The starting design was a nanobody set against a DUF503 domain-containing protein from unclassified Candidatus Aminicenantes. All structures and binding effects here were predicted, not measured, and may be mistaken.

Target sequence: MVIGLLLLDLHLPYARSLKDKRRELNRIRDRVRKKFNAAYAELDFQETWQRSRIGIVTLNNQRSMVEAQLQAVLRDVEQSFNGETVVADLLYY

Starting nanobody: EVQLVESGGGLVQPGGSLRLSCAASGRISSSSFLAWFRQAPGQEREFVAGIDVGSGITLYADSVRGRFTNSRDNSKNTLYLQMNSLRAEDTAVYYCAALLDTIGFDLREVSSYDYWGQGTLVTVSS

Predicted complex (target, then binder):
């Protein structure tokens, strides 16, 4: 069994309120949950309009499936998110 | 066993660019993480950049993000570090390192890594 955790820092330069930020984060959350076998949470900067740290976690019996899933999530976020995505950390358990 | 050999170090002016290479001999698997560390005189080795072989996901130290690009040529078993917009504080010996299995390890910590190259000197000076 392998668990993978991907930490992403998201920068939202066009957000003008917490409502704008929540709308963008909800789009990411909904996409991740719909398209991938992964869990999502906002982990920090909840009070900041133009910044968020999110965590993506997945598990599988096969390590290669965990690696592929995290790569696919990162690509999807980078392509669909209207802002800058930075990989803050990567952890395997 | 794995051997790592760095090359491409040299003298470069501030604002310049340099590309480092790390040739790996031996078997690197999809479970592995390949990284660059650096050590300035009188300092401890610090993480610069790394790549997760299986996922292709890259990590960077904050001090180099946006200036350095880590990449890998899977067919040649070679890790690259493209360094742009170089500054005097980038002067250091640069080391290639390999962690064969990432499970349970902090990828940014020196003590996590199994194999090390001998280093290549980068000097940024006018």
């Amino acid at each position: 069994m392998v668990i993978g955790l991907l930490l992403l820092d998201l920068h939202l330069p066009y957000a003008r309120s917490l409502k704008d930020k929540r709308r963008e984060l909800n789009r990411i959350r909904d996409r991740v949950r719909k398209k991938f076998n992964a869990a999502y949470a906002e982990l920090d900067f909840q009070e900041t309009w133009q910044r968020s740290r999110i965590g993506i976690v997945t598990l599988n019996n096969q390590r290669s499936m965990v690696e592929a899933q995290l790569q696919a999530v990162l690509r999807d976020v980078e392509q669909s998110f209207n802002g800058e995505t930075v990989v803050a950390d990567l952890l395997y358990y | 066993e794995v051997q790592l050999v760095e090359s491409g170090g040299g003298l470069v002016q501030p604002g310049g660019s340099l590309r480092l290479s790390c040739a790996a001999s031996g078997r690197i698997s999809s479970s592995s993480f390949l990284a660059w560390f650096r050590q300035a005189p009188g300092q401890e080795r610090e993480f610069v950049a790394g790549i997760d072989v299986g996922s292709g996901i890259t990590l960077y130290a904050d001090s180099v993000r946006g200036r350095f690009t880590n990449s890998r040529d899977n067919s040649k078993n070679t890790l690259y570090l493209q360094m742009n917009s170089l500054r005097a504080e980038d002067t250091a010996v640069y080391y290639c390192a390999a962690l064969l299995d990432t499970i349970g390890f902090d990828l940014r910590e020196v003590s996590s890594y199994d194999y090390w190259g001998q280093g290549t000197l980068v000097t940024v000076s006018s």

With each chain numbered sequentially, the binder's CDR2 loop laid Ile57 and Leu59 on a largely hydrophobic patch where a target helix met a strand. Ser31 in CDR1 and Asp101 and Thr102 in CDR3 gathered around the target's Arg63, while more of CDR3 followed the strand from Ala88 to Tyr93. Each trial changed the best design so far, called the parent.

The first trial paired S31D with S111N. Ser31 had packed against the target's Arg63 and made a backbone hydrogen bond to it, while Ser111 in CDR3 had no stable contact. The pair seemed, in the prediction, to help binding, and both swaps were carried forward. Asp31 kept the old contacts and added a salt bridge to Arg63, despite sitting near the target's like-charged Glu67. Asn111 made no lasting contact, so the bridge was the likelier explanation, though neither swap was tested alone.

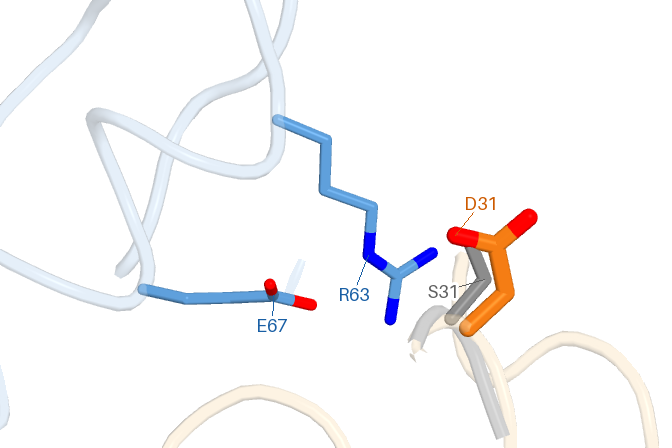
S31D beside Arg63 and Glu67, with the old side chain gray, the new one orange and target residues blue. The close-ups each come from a single predicted structure, whose polar contacts are dashed; some don't hold up in repeat predictions, and the text doesn't count them.

Next came I103M in CDR3, where isoleucine had rested on the target's Arg63 and Tyr93. With this swap, the binder was predicted to hold the target more loosely. Methionine kept both contacts and also reached Val2 and Tyr92, so lost contacts were not the explanation. Perhaps its flexible chain cost more to fix in place than a branched one.

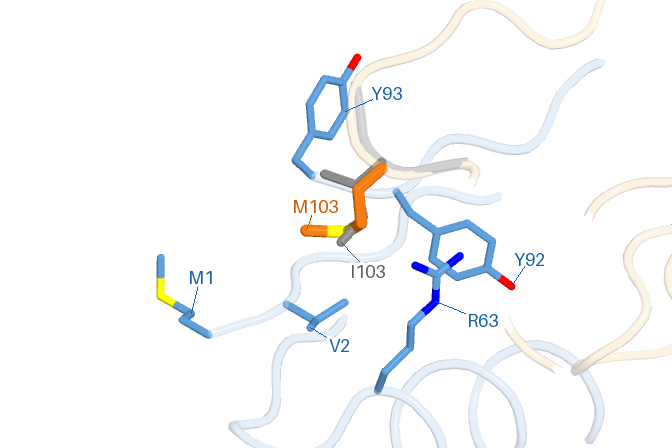
I103M with the target's Val2, Arg63, Tyr92 and Tyr93.

D101Y replaced the CDR3 aspartate that formed a salt bridge with the target's Arg63. This binder underperformed the parent in modelled binding. Tyr101 found no steady partner, and although the binder's Asp52 picked up a bridge to Arg63, that apparently did not repay the loss.

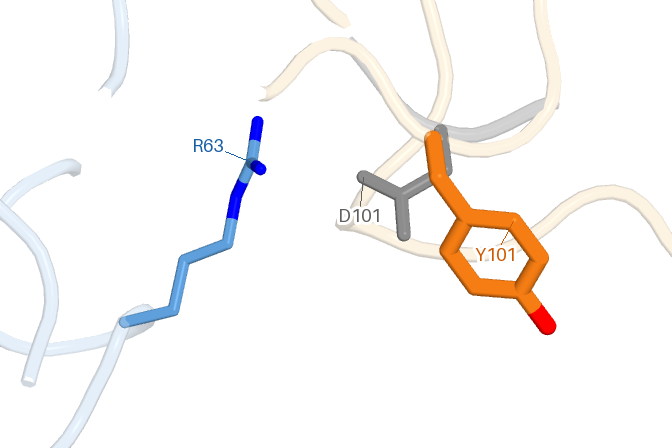
D101Y beside the target's Arg63.

The fourth trial combined D101N and I103E, changing that same bridging aspartate and the isoleucine lying on the target's Arg63 and Tyr93. Introducing them sharply lowered predicted affinity, and no reliable pose emerged. Losing the charge at 101 or putting one into a packing position could each have been responsible.

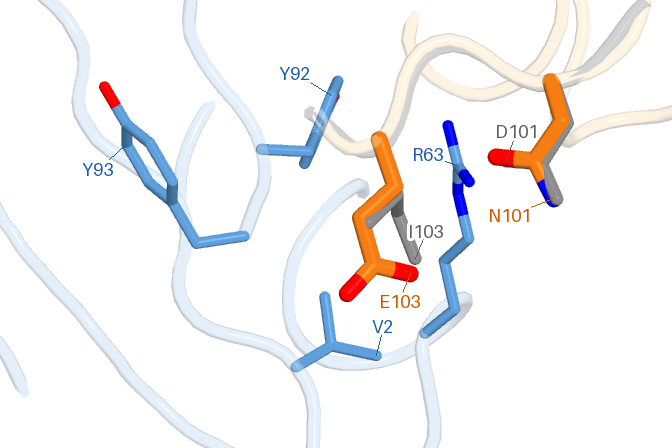
I103E and D101N laid onto the parent's pose, with the target's Val2, Arg63, Tyr92 and Tyr93.

S55G removed a CDR2 side chain at a position that packed on the target's Glu67 and made a backbone hydrogen bond to Gln71. The swap was predicted to hurt binding badly. The hydrogen bond survived and the binder's Ile57 gained contact with Gln71, but the packing on Glu67 vanished. Glycine may also have loosened the loop.

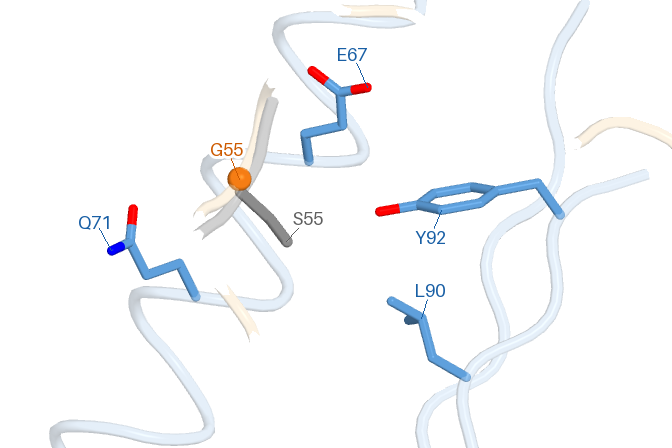
S55G with the target's Glu67, Gln71, Leu90 and Tyr92.

D31W and I103W came together, replacing the aspartate bridged to the target's Arg63 and the isoleucine touching Arg63 and Tyr93. With both in place, modelled binding was far weaker, and the complex had no dependable arrangement. Tryptophan could not supply the salt bridge, and the bulky rings may have crowded the site, but the blame could not be divided.

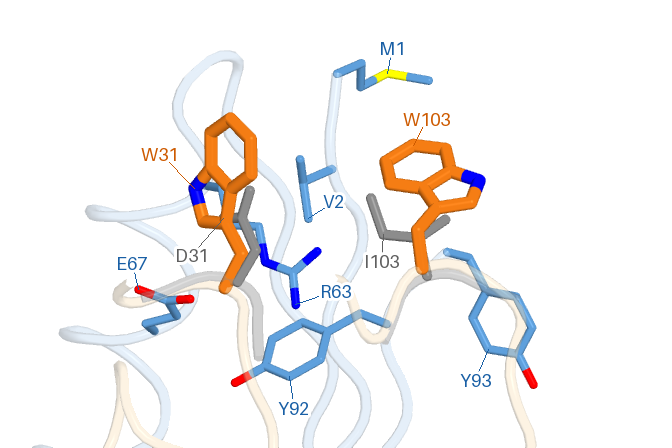
I103W and D31W among target residues including Arg63, Glu67, Tyr92 and Tyr93.

L59F changed the CDR2 leucine lying across the target's Val87, Asp89 and Leu90. The variant fell far short of the parent in predicted binding and could not be placed with confidence. Both side chains are hydrophobic, which suggested that the broad, rigid ring was a poor shape for this stretch of strand.

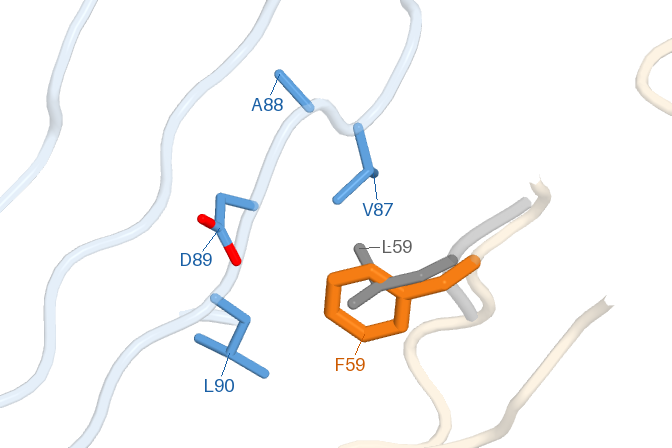
L59F against the target's strand from Val87 to Leu90.

F105K replaced a CDR3 phenylalanine that only grazed the target's Leu91. Introducing it greatly raised predicted affinity, and this design became the parent. Lysine also just brushed Leu91, so the contacts did not explain the gain. Trading an underused hydrophobic ring for a charge may have suited a position largely open to water.

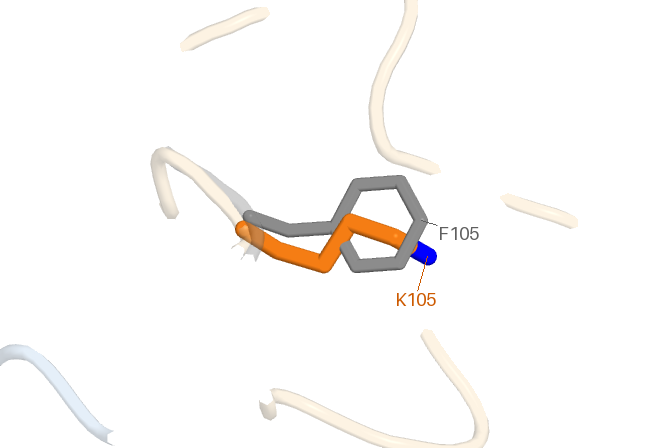
F105K, with no target residue close enough to be drawn.

D52F altered a CDR2 aspartate that packed on the target's Leu90 and Tyr92 and hydrogen-bonded to Tyr92, while lying near the negative Glu67. The prediction was a heavy loss of binding, with no trustworthy pose. Any relief from charge repulsion was probably outweighed by giving up the hydrogen bond and forcing in a ring.

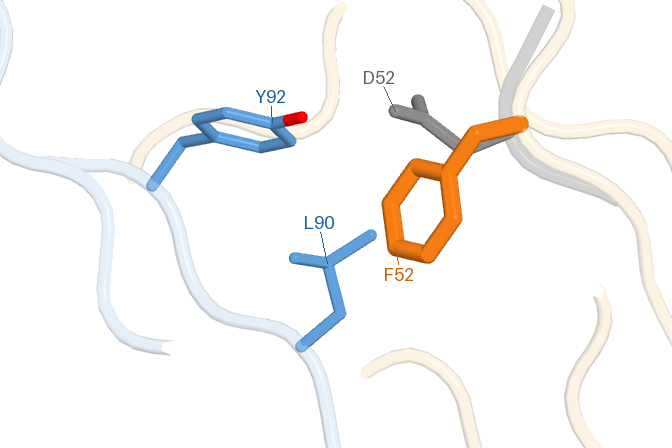
D52F laid onto the parent's pose, with the target's Leu90 and Tyr92.

I57L rearranged the CDR2 side chain nestled among the target's Leu6, Leu70, Leu74, Val87 and Leu90. After this swap, the binder was expected to bind less tightly. Leucine retained only Leu74 and Leu90. Since the two side chains are isomers, isoleucine's branch close to the backbone probably fitted the patch better.

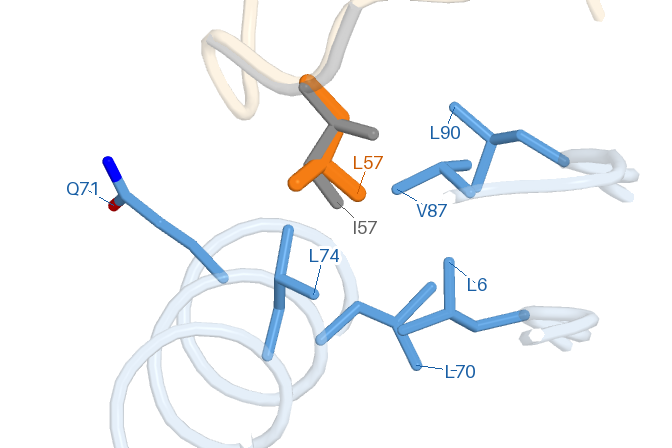
I57L with the target's Leu6, Leu70, Gln71, Leu74, Val87 and Leu90.

G54R put arginine in place of a CDR2 glycine that made only glancing contact with the target's Glu67. This binder trailed the parent by a wide margin in predicted binding and yielded no convincing pose. A salt bridge to Glu67 was conceivable, but the loop may have needed glycine's small size or backbone freedom.

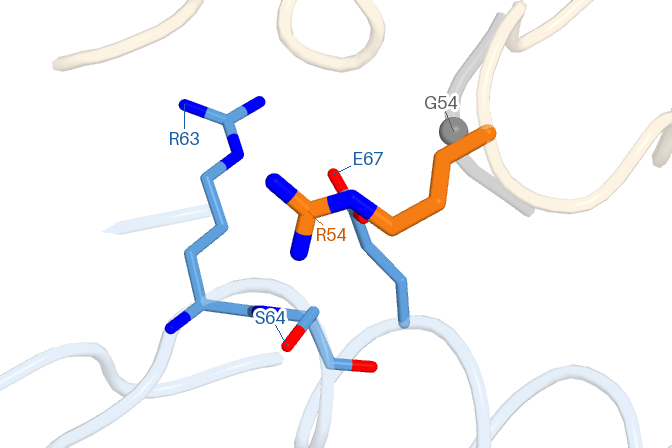
G54R laid onto the parent's pose, with the target's Arg63, Ser64 and Glu67.

D106R reversed the charge of a CDR3 residue with no steady hold on the target. Introducing it raised computed affinity, and it joined the parent. Arg106 made no persistent contact either, leaving the cause uncertain. A more favorable charge in the neighborhood of the target's Asp89 was one possibility.

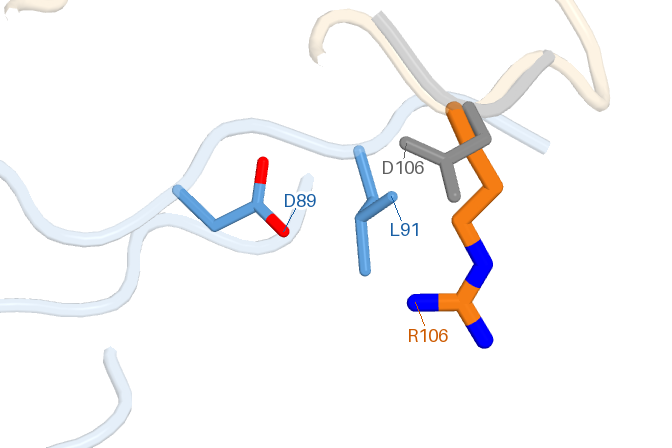
D106R near the target's Asp89 and Leu91.

G104P changed the CDR3 glycine whose backbone hydrogen-bonded to the backbone of the target's Tyr92. In the model, this seemed to hurt binding. Pro104 packed on Tyr93 and the binder's Ile103 touched Arg63, but the hydrogen bond was gone. Proline lacks a backbone NH and restricts the chain, either of which could have broken the pairing.

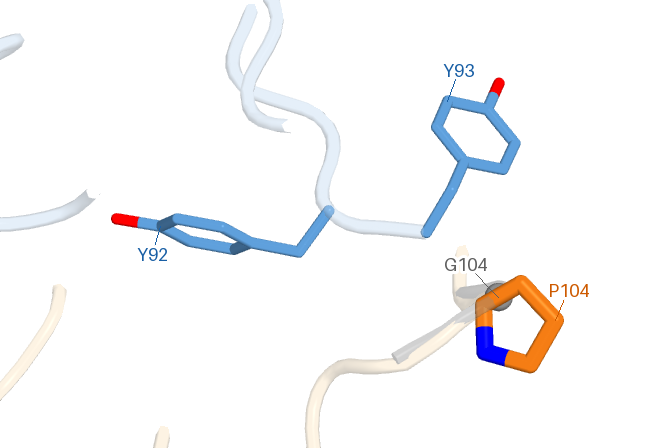
G104P with the target's Tyr92 and Tyr93.

I103Y arrived with R106Y. In this parent, Ile103 packed on the target's Val2, Tyr92 and Tyr93, while Arg106 had no regular partner. With both tyrosines, predicted binding was looser. Tyr103 kept only Tyr93, and Tyr106 gained contact with Leu91. Either the reduced packing at 103 or the lost positive charge could have mattered.

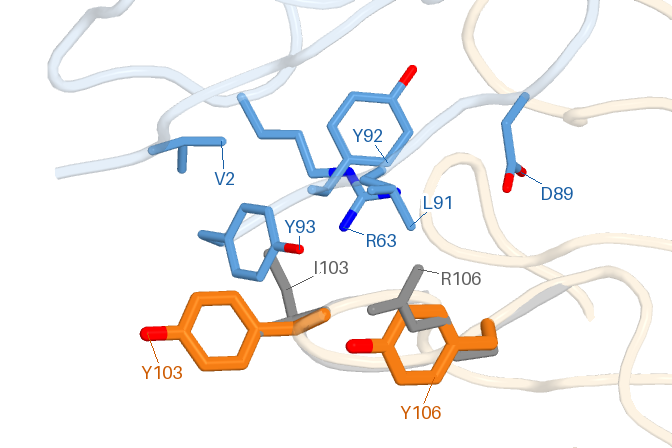
I103Y and R106Y among target residues including Val2, Asp89, Leu91, Tyr92 and Tyr93.

Another trial joined I57Q to L107F. Ile57 now touched the target's Leu70, Gln71, Leu74, Val87 and Leu90, and Leu107 in CDR3 rested on Leu90. The variant was predicted to bind far less well than the parent. Gln57 hydrogen-bonded to Gln71 but lost Leu70 and Leu74, while Phe107 added contact with Tyr92. A polar group in the hydrophobic patch was a plausible culprit, though its effect was not isolated.

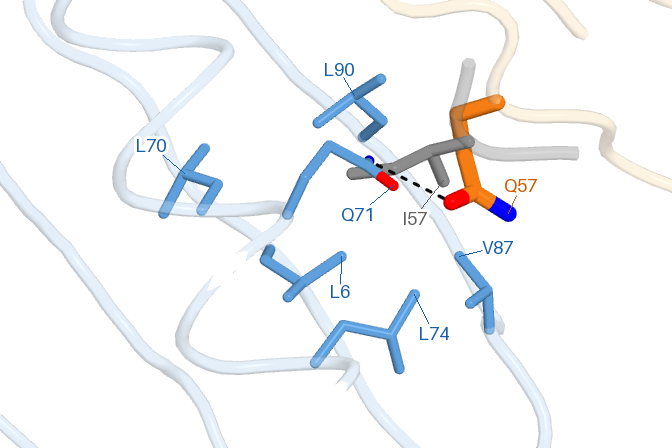
I57Q with the target's Leu6, Leu70, Gln71, Leu74, Val87 and Leu90.

D31E and S55D lengthened the aspartate bridged to the target's Arg63 and replaced the serine resting on Glu67. Introducing them cut predicted affinity steeply. Glu31 still touched Arg63 but lost the salt bridge. Asp55 hydrogen-bonded to Tyr92 and, through its backbone, to Gln71, while the binder's Asp52 lost its hold on Tyr92. The missing bridge, that exchange of partners or the new acid against Glu67 might each have contributed.

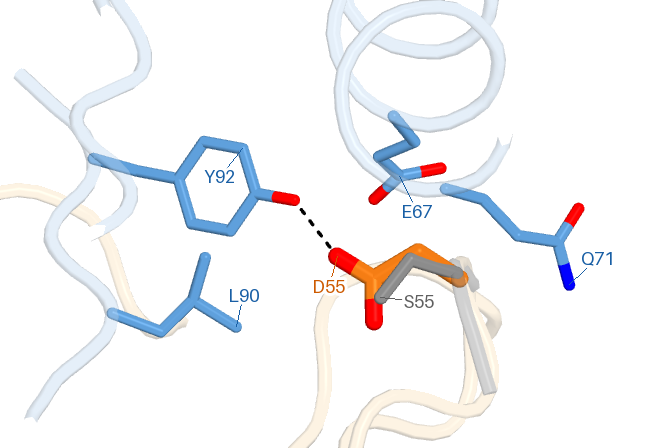
S55D with the target's Glu67, Gln71, Leu90 and Tyr92.

The best design overall carried S31D, S111N, F105K and D106R. It was predicted to bind far better than the start, with a confidently modelled interface.

Final nanobody: EVQLVESGGGLVQPGGSLRLSCAASGRISSDSFLAWFRQAPGQEREFVAGIDVGSGITLYADSVRGRFTNSRDNSKNTLYLQMNSLRAEDTAVYYCAALLDTIGKRLREVNSYDYWGQGTLVTVSS

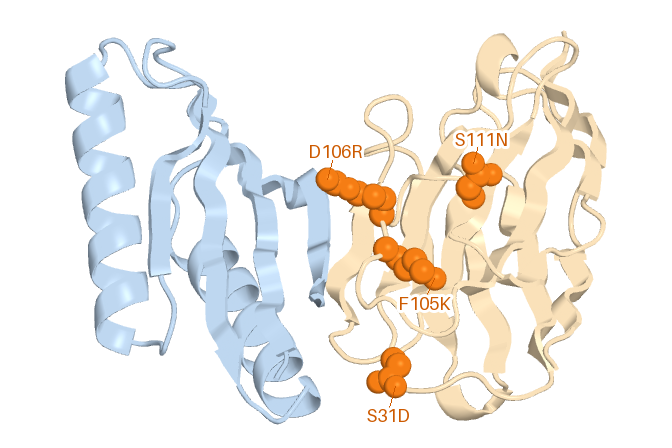
The final complex, with the target pale blue, the binder pale orange and side chains that differ from the start as orange spheres.

For this target, the predictions favored short acids at binder positions 31 and 101 to bridge to Arg63, with Thr102 adding a hydrogen bond. The hydrophobic patch and adjoining strand suited aliphatic side chains of the right shape, namely the binder's Ile57, Leu59 and Ile103. The target's Tyr92 took hydrogen bonds from the binder's Asp52 and the backbone of Gly104, and the helix around Glu67 suited small neighbors, Gly54 and Ser55. At the edge of the site, positive residues at 105 and 106 were favored even without firm contacts.

The predictions argued against large rings in the close-fitting positions, arginine at 54, glycine at 55, proline at 104, and swaps that gave up a bridge to Arg63 or thinned the packing at 57. Extra contacts alone were no assurance of better modelled binding.